The target is the transcription regulator BetR N-terminal domain-containing protein from Nocardioidaceae.

Target sequence: MLVGMNTFHAAAEAVAGEVRAEMARQRKTQAELATILGTTTATAGRRLDGSVPFDVVELCMVAGWLGTSPDRFTATLPTVAAS

Starting nanobody, numbered sequentially along the chain: EVQLAESGGGLVEPGGSLRLSCAASGRTSSITLMGWGRQAPGKQRELVATIARNGYTWYVDSVKGRFTISRDNAKNTVYLQMNSLKPEDTAVYYCNARILLEDDGTSSSWGQGTQVTVSS

Folding the sequences together gives this model.
Amino acid sequence: MLVGMNTFHAAAEAVAGEVRAEMARQRKTQAELATILGTTTATAGRRLDGSVPFDVVELCMVAGWLGTSPDRFTATLPTVAAS
Amino acid sequence: EVQLAESGGGLVEPGGSLRLSCAASGRTSSITLMGWGRQAPGKQRELVATIARNGYTWYVDSVKGRFTISRDNAKNTVYLQMNSLKPEDTAVYYCNARILLEDDGTSSSWGQGTQVTVSS
């Protein structure tokens, strides 16, 4: 059953890529991300490299922190896959 | 396991205020974020507000400037102060906690919900 796993990994990596790109533009750090998510720097790192996906609540926090909409990070995936 | 108990809902006139409370118990050390969702009749549940341990917050656009989330970390309790209430705020409000799992994934814990009705 590789198709479902590939889809989730691609989704997680795409979201992580968008978050990393915006953090880089604003010069935000992994440690700051850990703080706003209430997690460790290691856990934040796994979010950023896409190995463990952001959940929707985490993405809302990230979007608010970066001054954008959570839909920006998630819309690229559901739009590509579904519509 | 985390249990969530909401209180503070009720009936209020348009323009009025309510304050919701949610107390978390159980394995509260695993909670990363707490917040509120709401579900109006015939609609999907939507996230309303979220707060981190350090006090950083997020709000859905429709409530910005009217609702304020806060937390008391010592009591593992979050509050939602709802001002300038409108009929479209009528919904069941659910407390939410994000639980960090051993594999660094998260899961959701939701309360039973408290009814908020804004009506003249």
């Amino acid at each position: 059953m590789l198709v479902g796993m590939n889809t989730f990994h691609a989704a997680a990596e795409a979201v992580a890529g968008e978050v990393r790109a915006e953090m880089a533009r604003q010069r935000k750090t992994q440690a700051e991300l850990a703080t706003i998510l209430g997690t460790t720097t290691a856990t934040a790192g796994r979010r950023l490299d896409g190995s463990v996906p952001f959940d929707v609540v985490e993405l809302c926090m990230v979007a608010g922190w970066l001054g954008t909409s959570p839909d920006r990070f998630t819309a690229t995936l559901p739009t590509v896959a579904a519509s | 396991e985390v249990q969530l108990a909401e209180s503070g809902g009720g009936l209020v006139e348009p323009g009025g205020s309510l304050r919701l409370s949610c107390a978390a118990s159980g394995r509260t050390s695993s909670i990363t974020l707490m917040g509120w969702g709401r579900q109006a009749p015939g609609k999907q549940r939507e996230l309303v507000a979220t707060i981190a341990r350090n006090g950083y917050t997020w709000y859905v656009d429709s409530v910005k400037g009217r609702f304020t989330i806060s937390r008391d970390n010592a009591k593992n309790t979050v509050y939602l102060q709802m001002n300038s209430l409108k009929p479209e705020d009528t919904a069941v409000y659910y407390c939410n906690a994000r639980i960090l799992l051993e594999d660094d994934g998260t899961s959701s814990s939701w309360g039973q919900g408290t009814q908020v009705t804004v009506s003249s």

All structures and binding outcomes here were computed, and none was measured experimentally.

## Trial 1: position 96

Changing the binder's asparagine 96 to tryptophan, in CDR3, was computed to be strongly unfavorable. The asparagine had only grazed the target's Val57, and with tryptophan the model could not place the binder reliably. There was probably no room for so large a ring.

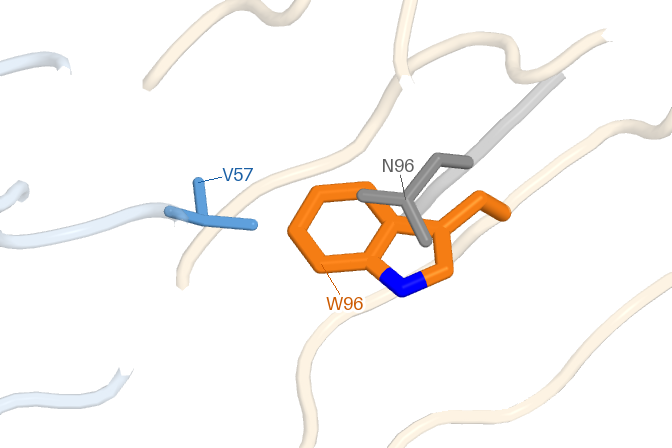
Asparagine 96 to tryptophan near Val57, with the old side chain gray, the new one orange and target residues blue. Throughout, dashed lines are the polar contacts of just the one model drawn; some don't hold up in repeat predictions, and the text doesn't count them.

## Trial 2: position 56

With tyrosine 56 changed to isoleucine in CDR2, the nanobody was less likely to bind, by the model. Tyrosine had rested against the target's Ile36, Met61 and Trp65 and hydrogen-bonded to the backbone of Gly64 and Trp65. Isoleucine, shorter and without a hydroxyl, kept only Met61.

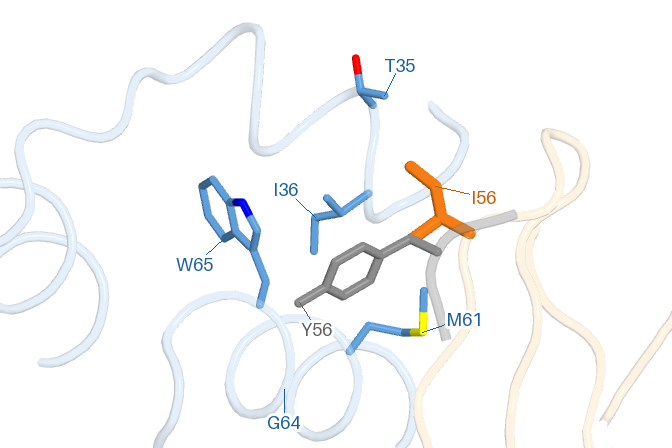
Tyrosine 56 to isoleucine, with target Ile36, Met61, Gly64 and Trp65.

## Trial 3: position 58

Tryptophan 58 to phenylalanine, also in CDR2, was computed to be very unfavorable. The indole had covered the target's Cys60 and Met61 and hydrogen-bonded to the Cys60 backbone. Phenylalanine gave no dependable complex, suggesting that a purely hydrocarbon ring was insufficient here.

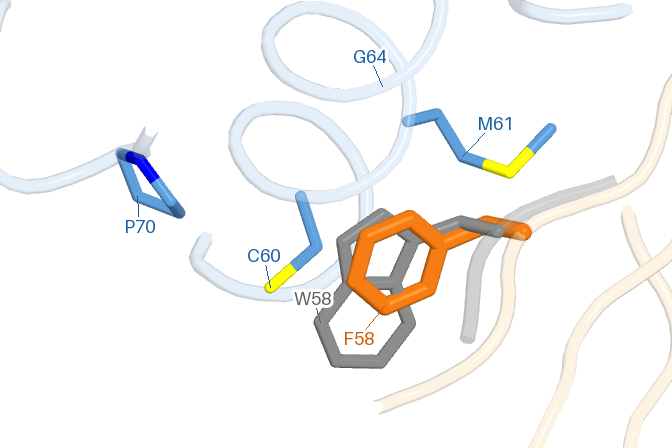
Tryptophan 58 to phenylalanine, with target Cys60, Met61, Gly64 and Pro70.

## Trial 4: position 50

Threonine 50 to alanine in CDR2 was computed to be favorable and became the incumbent. Threonine had pressed against the target's Val57 and Met61, which alanine merely brushed. Less contact was preferred, perhaps because a branched, polar side chain had crowded this hydrophobic patch.

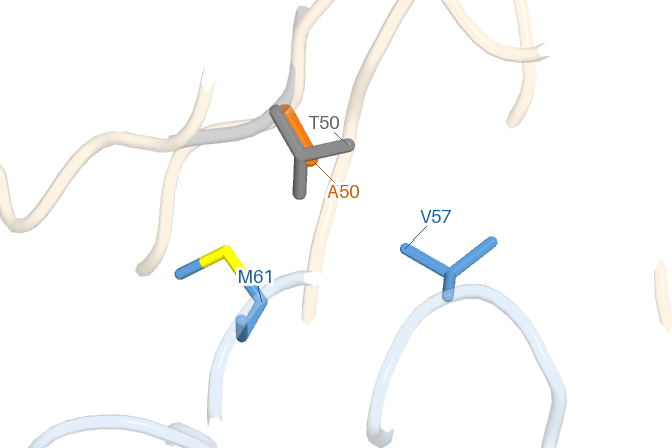
Threonine 50 to alanine, with target Val57 and Met61.

## Trial 5: position 56

Changing tyrosine 56 to valine made the binder much less likely to bind, by the model. Valine kept the target's Trp65 but exchanged Ile36 for Met61, and the binder's Trp58 lost its hydrogen bond to target Cys60. A short, branched residue apparently could not replace the ring.

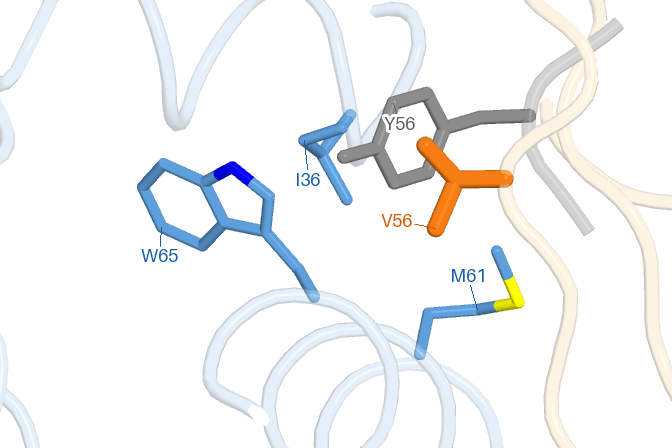
Tyrosine 56 to valine, with target Ile36, Met61 and Trp65.

## Trial 6: positions 32 and 56

Threonine 32 to proline in CDR1, together with tyrosine 56 to valine, was computed to be unfavorable. Proline kept the target's Gly38 but lost Thr39, while valine met Ile36, Met61 and Trp65. The penalty was milder than for valine alone, hinting that proline helped, although the alanine 50 design remained the incumbent.

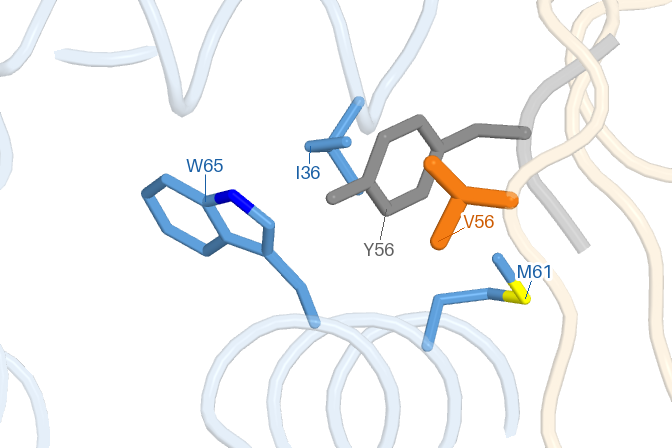
Tyrosine 56 to valine, with target Ile36, Met61 and Trp65.

## Trial 7: positions 52 and 58

Alanine 52 to serine and tryptophan 58 to tyrosine, both in CDR2, gave a design more likely to bind, by the model, and it became the incumbent. Serine extended alanine's light contacts to the target's Leu37 and Gly38. Tyrosine still covered Cys60 and Met61, without the indole's hydrogen bond, so that bond seemed dispensable. Neither change was tested alone.

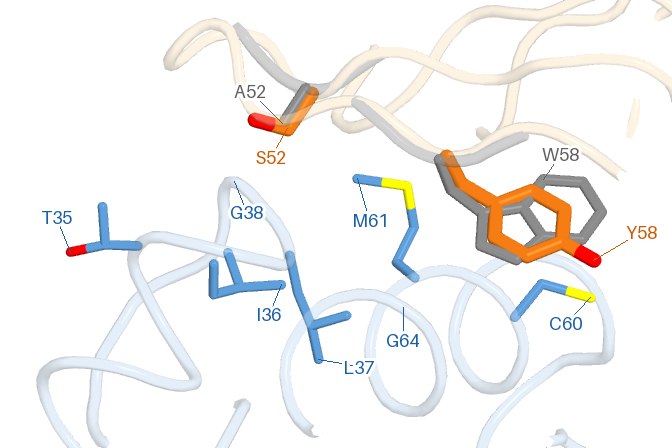
Tryptophan 58 to tyrosine and alanine 52 to serine, with target Leu37, Gly38, Cys60 and Met61.

## Trial 8: positions 33 and 50

Leucine 33 to phenylalanine in CDR1, with alanine 50 back to threonine, was computed to be unfavorable. Phenylalanine met the same target residues as leucine (Leu37, Val57, Glu58 and Met61), and threonine leaned on Val57. The binder's Thr32 came away from the target's Gly38 and Thr39, possibly displaced by the added bulk.

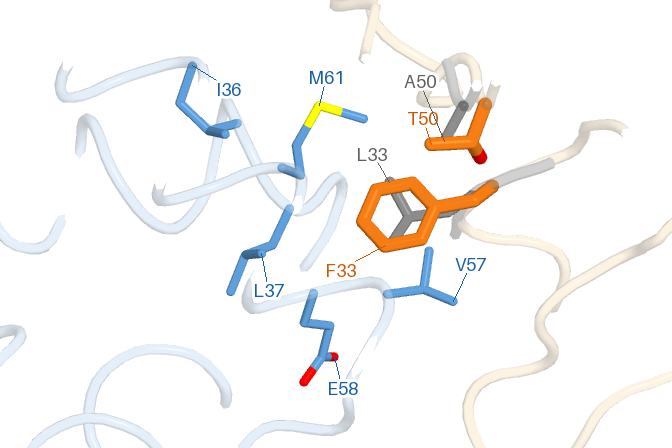
Leucine 33 to phenylalanine and alanine 50 to threonine, with target Leu37, Val57, Glu58 and Met61.

## Trial 9: positions 51 and 58

The model judged binding far less likely with isoleucine 51 changed to leucine and tyrosine 58 to arginine, both in CDR2. Position 51 lost its faint contact with the target's Met61, and arginine left Cys60 to lie along Met61 and Gly64. A flexible, charged chain may suit this nonpolar surface poorly, though either change could have been responsible.

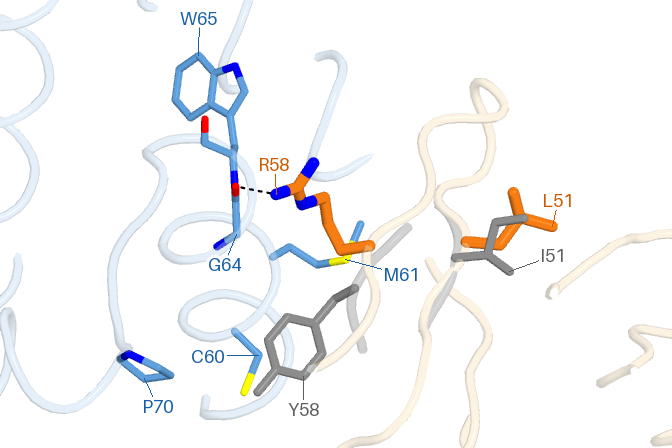
Tyrosine 58 to arginine and isoleucine 51 to leucine, with target Cys60, Met61 and Gly64.

## Trial 10: position 51

Isoleucine 51 to phenylalanine was computed to be strongly unfavorable. Both side chains only skimmed the target's Met61, so direct contact explained little. As in the previous trial, the binder's Leu33 lost target Val57 and Glu58, suggesting that Ile51 supported the binding surface from within.

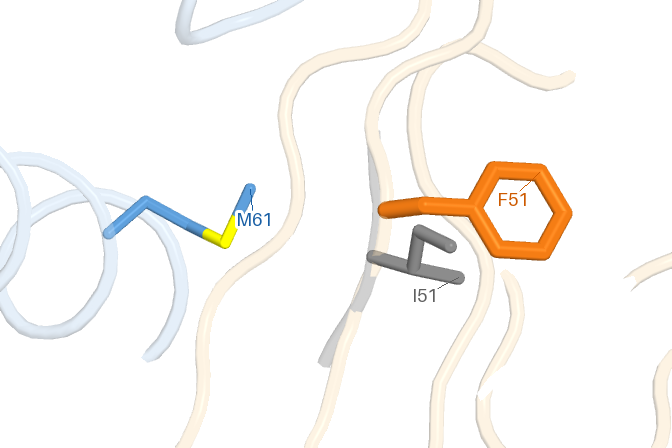
Isoleucine 51 to phenylalanine, with target Met61.

## Trial 11: position 58

Tyrosine 58 to asparagine left the nanobody less likely to bind, by the model. Asparagine hydrogen-bonded to the backbone of the target's Cys60 and kept Met61, but no longer covered Cys60. The bond apparently could not compensate for the lost aromatic surface.

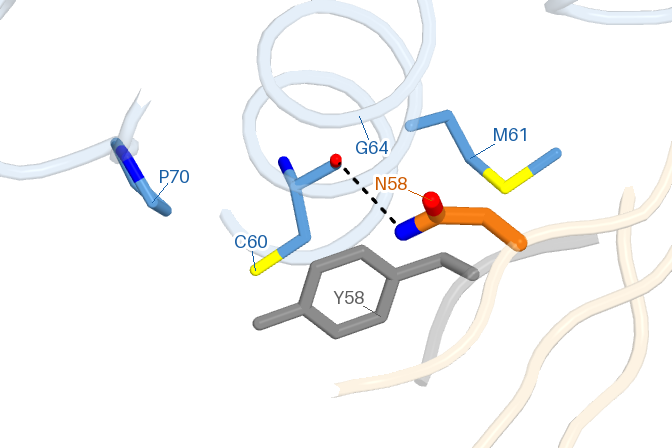
Tyrosine 58 to asparagine, with target Cys60, Met61, Gly64 and Pro70.

## Trial 12: positions 56 and 57

Tyrosine 56 to methionine with threonine 57 to tryptophan, in CDR2, was computed to be about neutral, and the incumbent stayed. Methionine preserved tyrosine's contacts with the target's Thr35 and Ile36, while position 57 remained at the fringe of Met61. A long, unbranched chain may stand in for the ring, at least in this pairing.

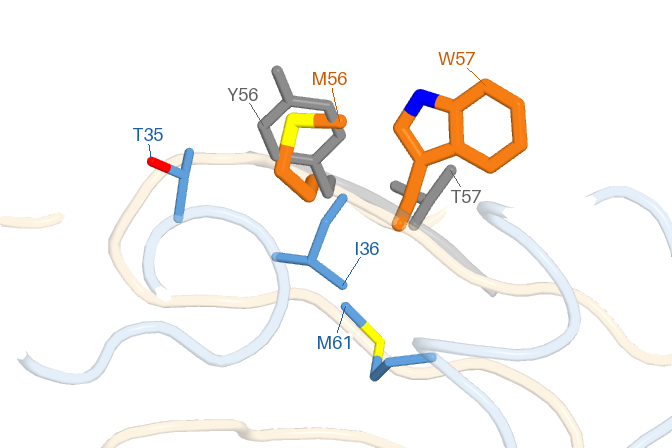
Tyrosine 56 to methionine and threonine 57 to tryptophan, with target Thr35, Ile36 and Met61.

## Trial 13: positions 32 and 108

Threonine 32 to proline, paired with serine 108 to alanine in CDR3, was computed to be favorable, and both were carried forward. Proline sat against the target's Gly38 and Thr39 as threonine had, and alanine came lightly against Ser83, where serine had made no lasting contact. Proline may have stiffened CDR1, but these contacts neither explained the gain nor divided the credit.

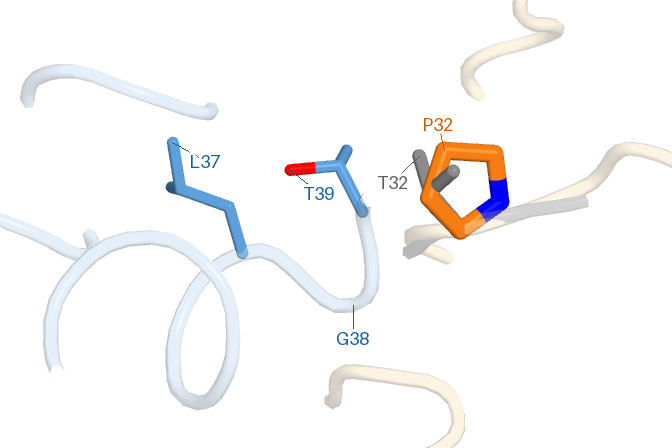
Threonine 32 to proline, with target Leu37, Gly38 and Thr39.

## Trial 14: position 106

By the model, threonine 106 to glutamate in CDR3 made binding less likely. Threonine had hydrogen-bonded to the target's Asp55. Glutamate instead formed a salt bridge with Arg47, but lay near the like-charged Glu58, and the binder's Asp104 lost its bond to target Thr43. The added charge seemed to unsettle the polar network.

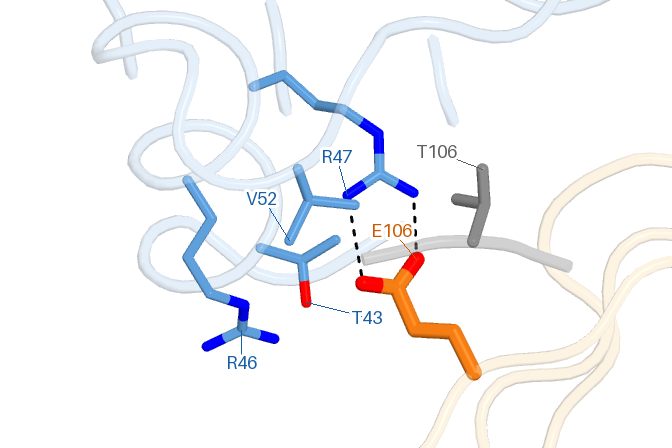
Threonine 106 to glutamate, with target Thr43, Arg46, Arg47 and Val52, and the old binder laid onto the new pose.

## Trial 15: positions 56 and 98

Tyrosine 56 to glutamate, with arginine 98 to asparagine in CDR3, was computed to be highly unfavorable. Glutamate lost the target's Trp65 and put a charge beside the hydrophobic Ile36. Asparagine reduced arginine's salt bridge with target Asp55 to a hydrogen bond and gave up Val57. Either loss could have been costly.

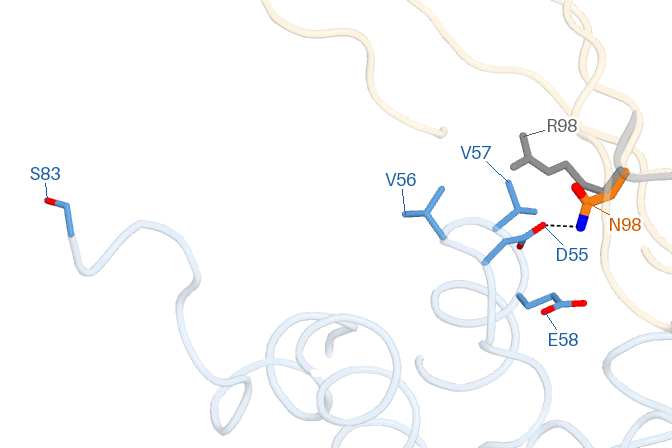
Arginine 98 to asparagine, with target Asp55, Val57 and Glu58.

## Trial 16: position 100

Leucine 100 to phenylalanine in CDR3 made the design far less likely to bind, by the model. Leucine had just reached the target's Thr43 and Arg47, whereas phenylalanine pressed against both, plus Leu37, Thr39 and Glu58. The binder's Pro32 lost target Gly38 and Thr39, and its Leu33 lost Val57, as though the ring had wedged CDR1 away.

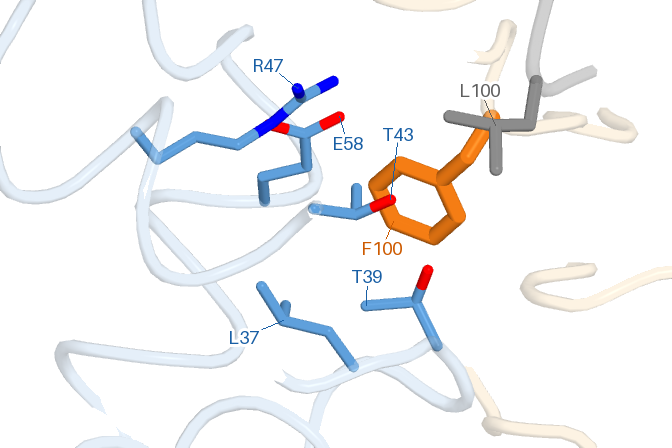
Leucine 100 to phenylalanine, with target Leu37, Thr39, Thr43, Arg47 and Glu58.

## Trial 17: positions 50 and 56

Combining alanine 50 to threonine with tyrosine 56 to valine was computed to be very unfavorable. Both new side chains bore on the target's Met61, while the binder's Tyr58 lost it. They may have crowded that methionine, consistent with the earlier single-change preferences for alanine and tyrosine.

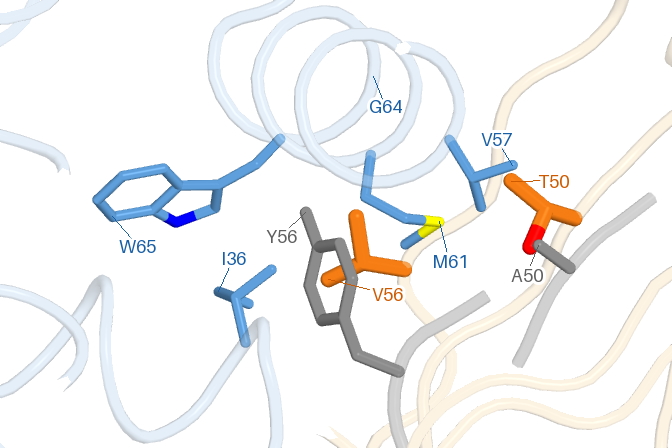
Tyrosine 56 to valine and alanine 50 to threonine, with target Ile36, Val57, Met61 and Trp65.

## Trial 18: positions 53 and 104

Arginine 53 to isoleucine in CDR2 and aspartate 104 to phenylalanine in CDR3 were together computed to be unfavorable. Isoleucine lost arginine's hydrogen bond to the target's Gly38 backbone. Phenylalanine kept a main-chain bond to target Arg47 but forfeited aspartate's salt bridge with Arg46 and hydrogen bond to Thr43. Hydrophobic side chains probably suited these polar partners poorly.

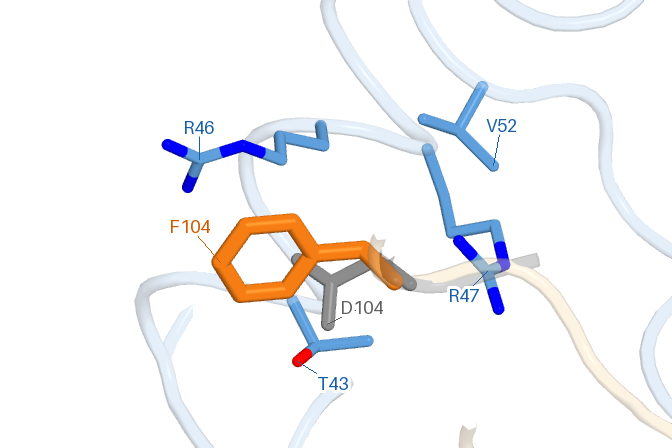
Aspartate 104 to phenylalanine, with target Thr43, Arg46, Arg47 and Val52.

## The resulting design

The best design came from trial 13 and was much more likely to bind than the start, by the model, with a confidently predicted interface. It carried Pro32, Ala50, Ser52, Tyr58 and Ala108.

Final sequence: EVQLAESGGGLVEPGGSLRLSCAASGRTSSIPLMGWGRQAPGKQRELVAAISRNGYTYYVDSVKGRFTISRDNAKNTVYLQMNSLKPEDTAVYYCNARILLEDDGTSASWGQGTQVTVSS

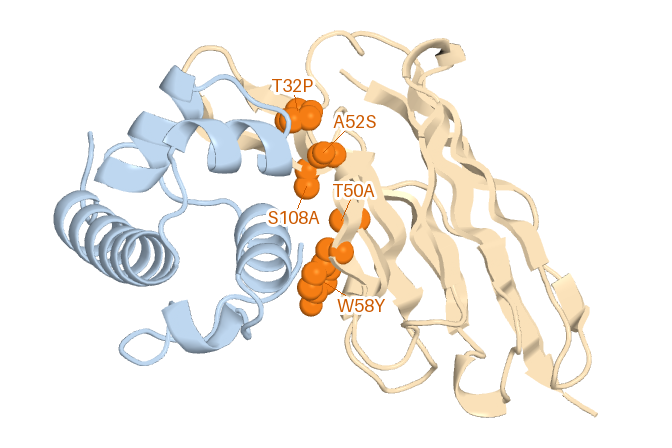
The final complex, with the target pale blue, the binder pale orange and side chains that differ from the start as orange spheres.

## What the target wants

The predictions favor close, uncrowded cover of the target's hydrophobic patch at Ile36, Leu37, Val57, Cys60, Met61 and Trp65. The binder supplied this with Leu33, framework Leu47, a small residue at 50, tyrosine or possibly methionine at 56, and an aromatic ring bearing a polar group at 58.

Around that patch, they favor keeping the polar pairings: binder Arg98 and Thr106 with target Asp55, binder Asp104 with target Arg46 and Thr43, and binder Arg53 and Asn54 with the target backbone at Gly38 and Thr35. The binder's Pro32 fitted against the target's Gly38–Thr39 loop.

In the binder, the predictions argue against large rings at 51, 96 and 100, short branched residues at 56, phenylalanine or asparagine at 58, and glutamate at 106. Extra contacts did not help when established ones were lost.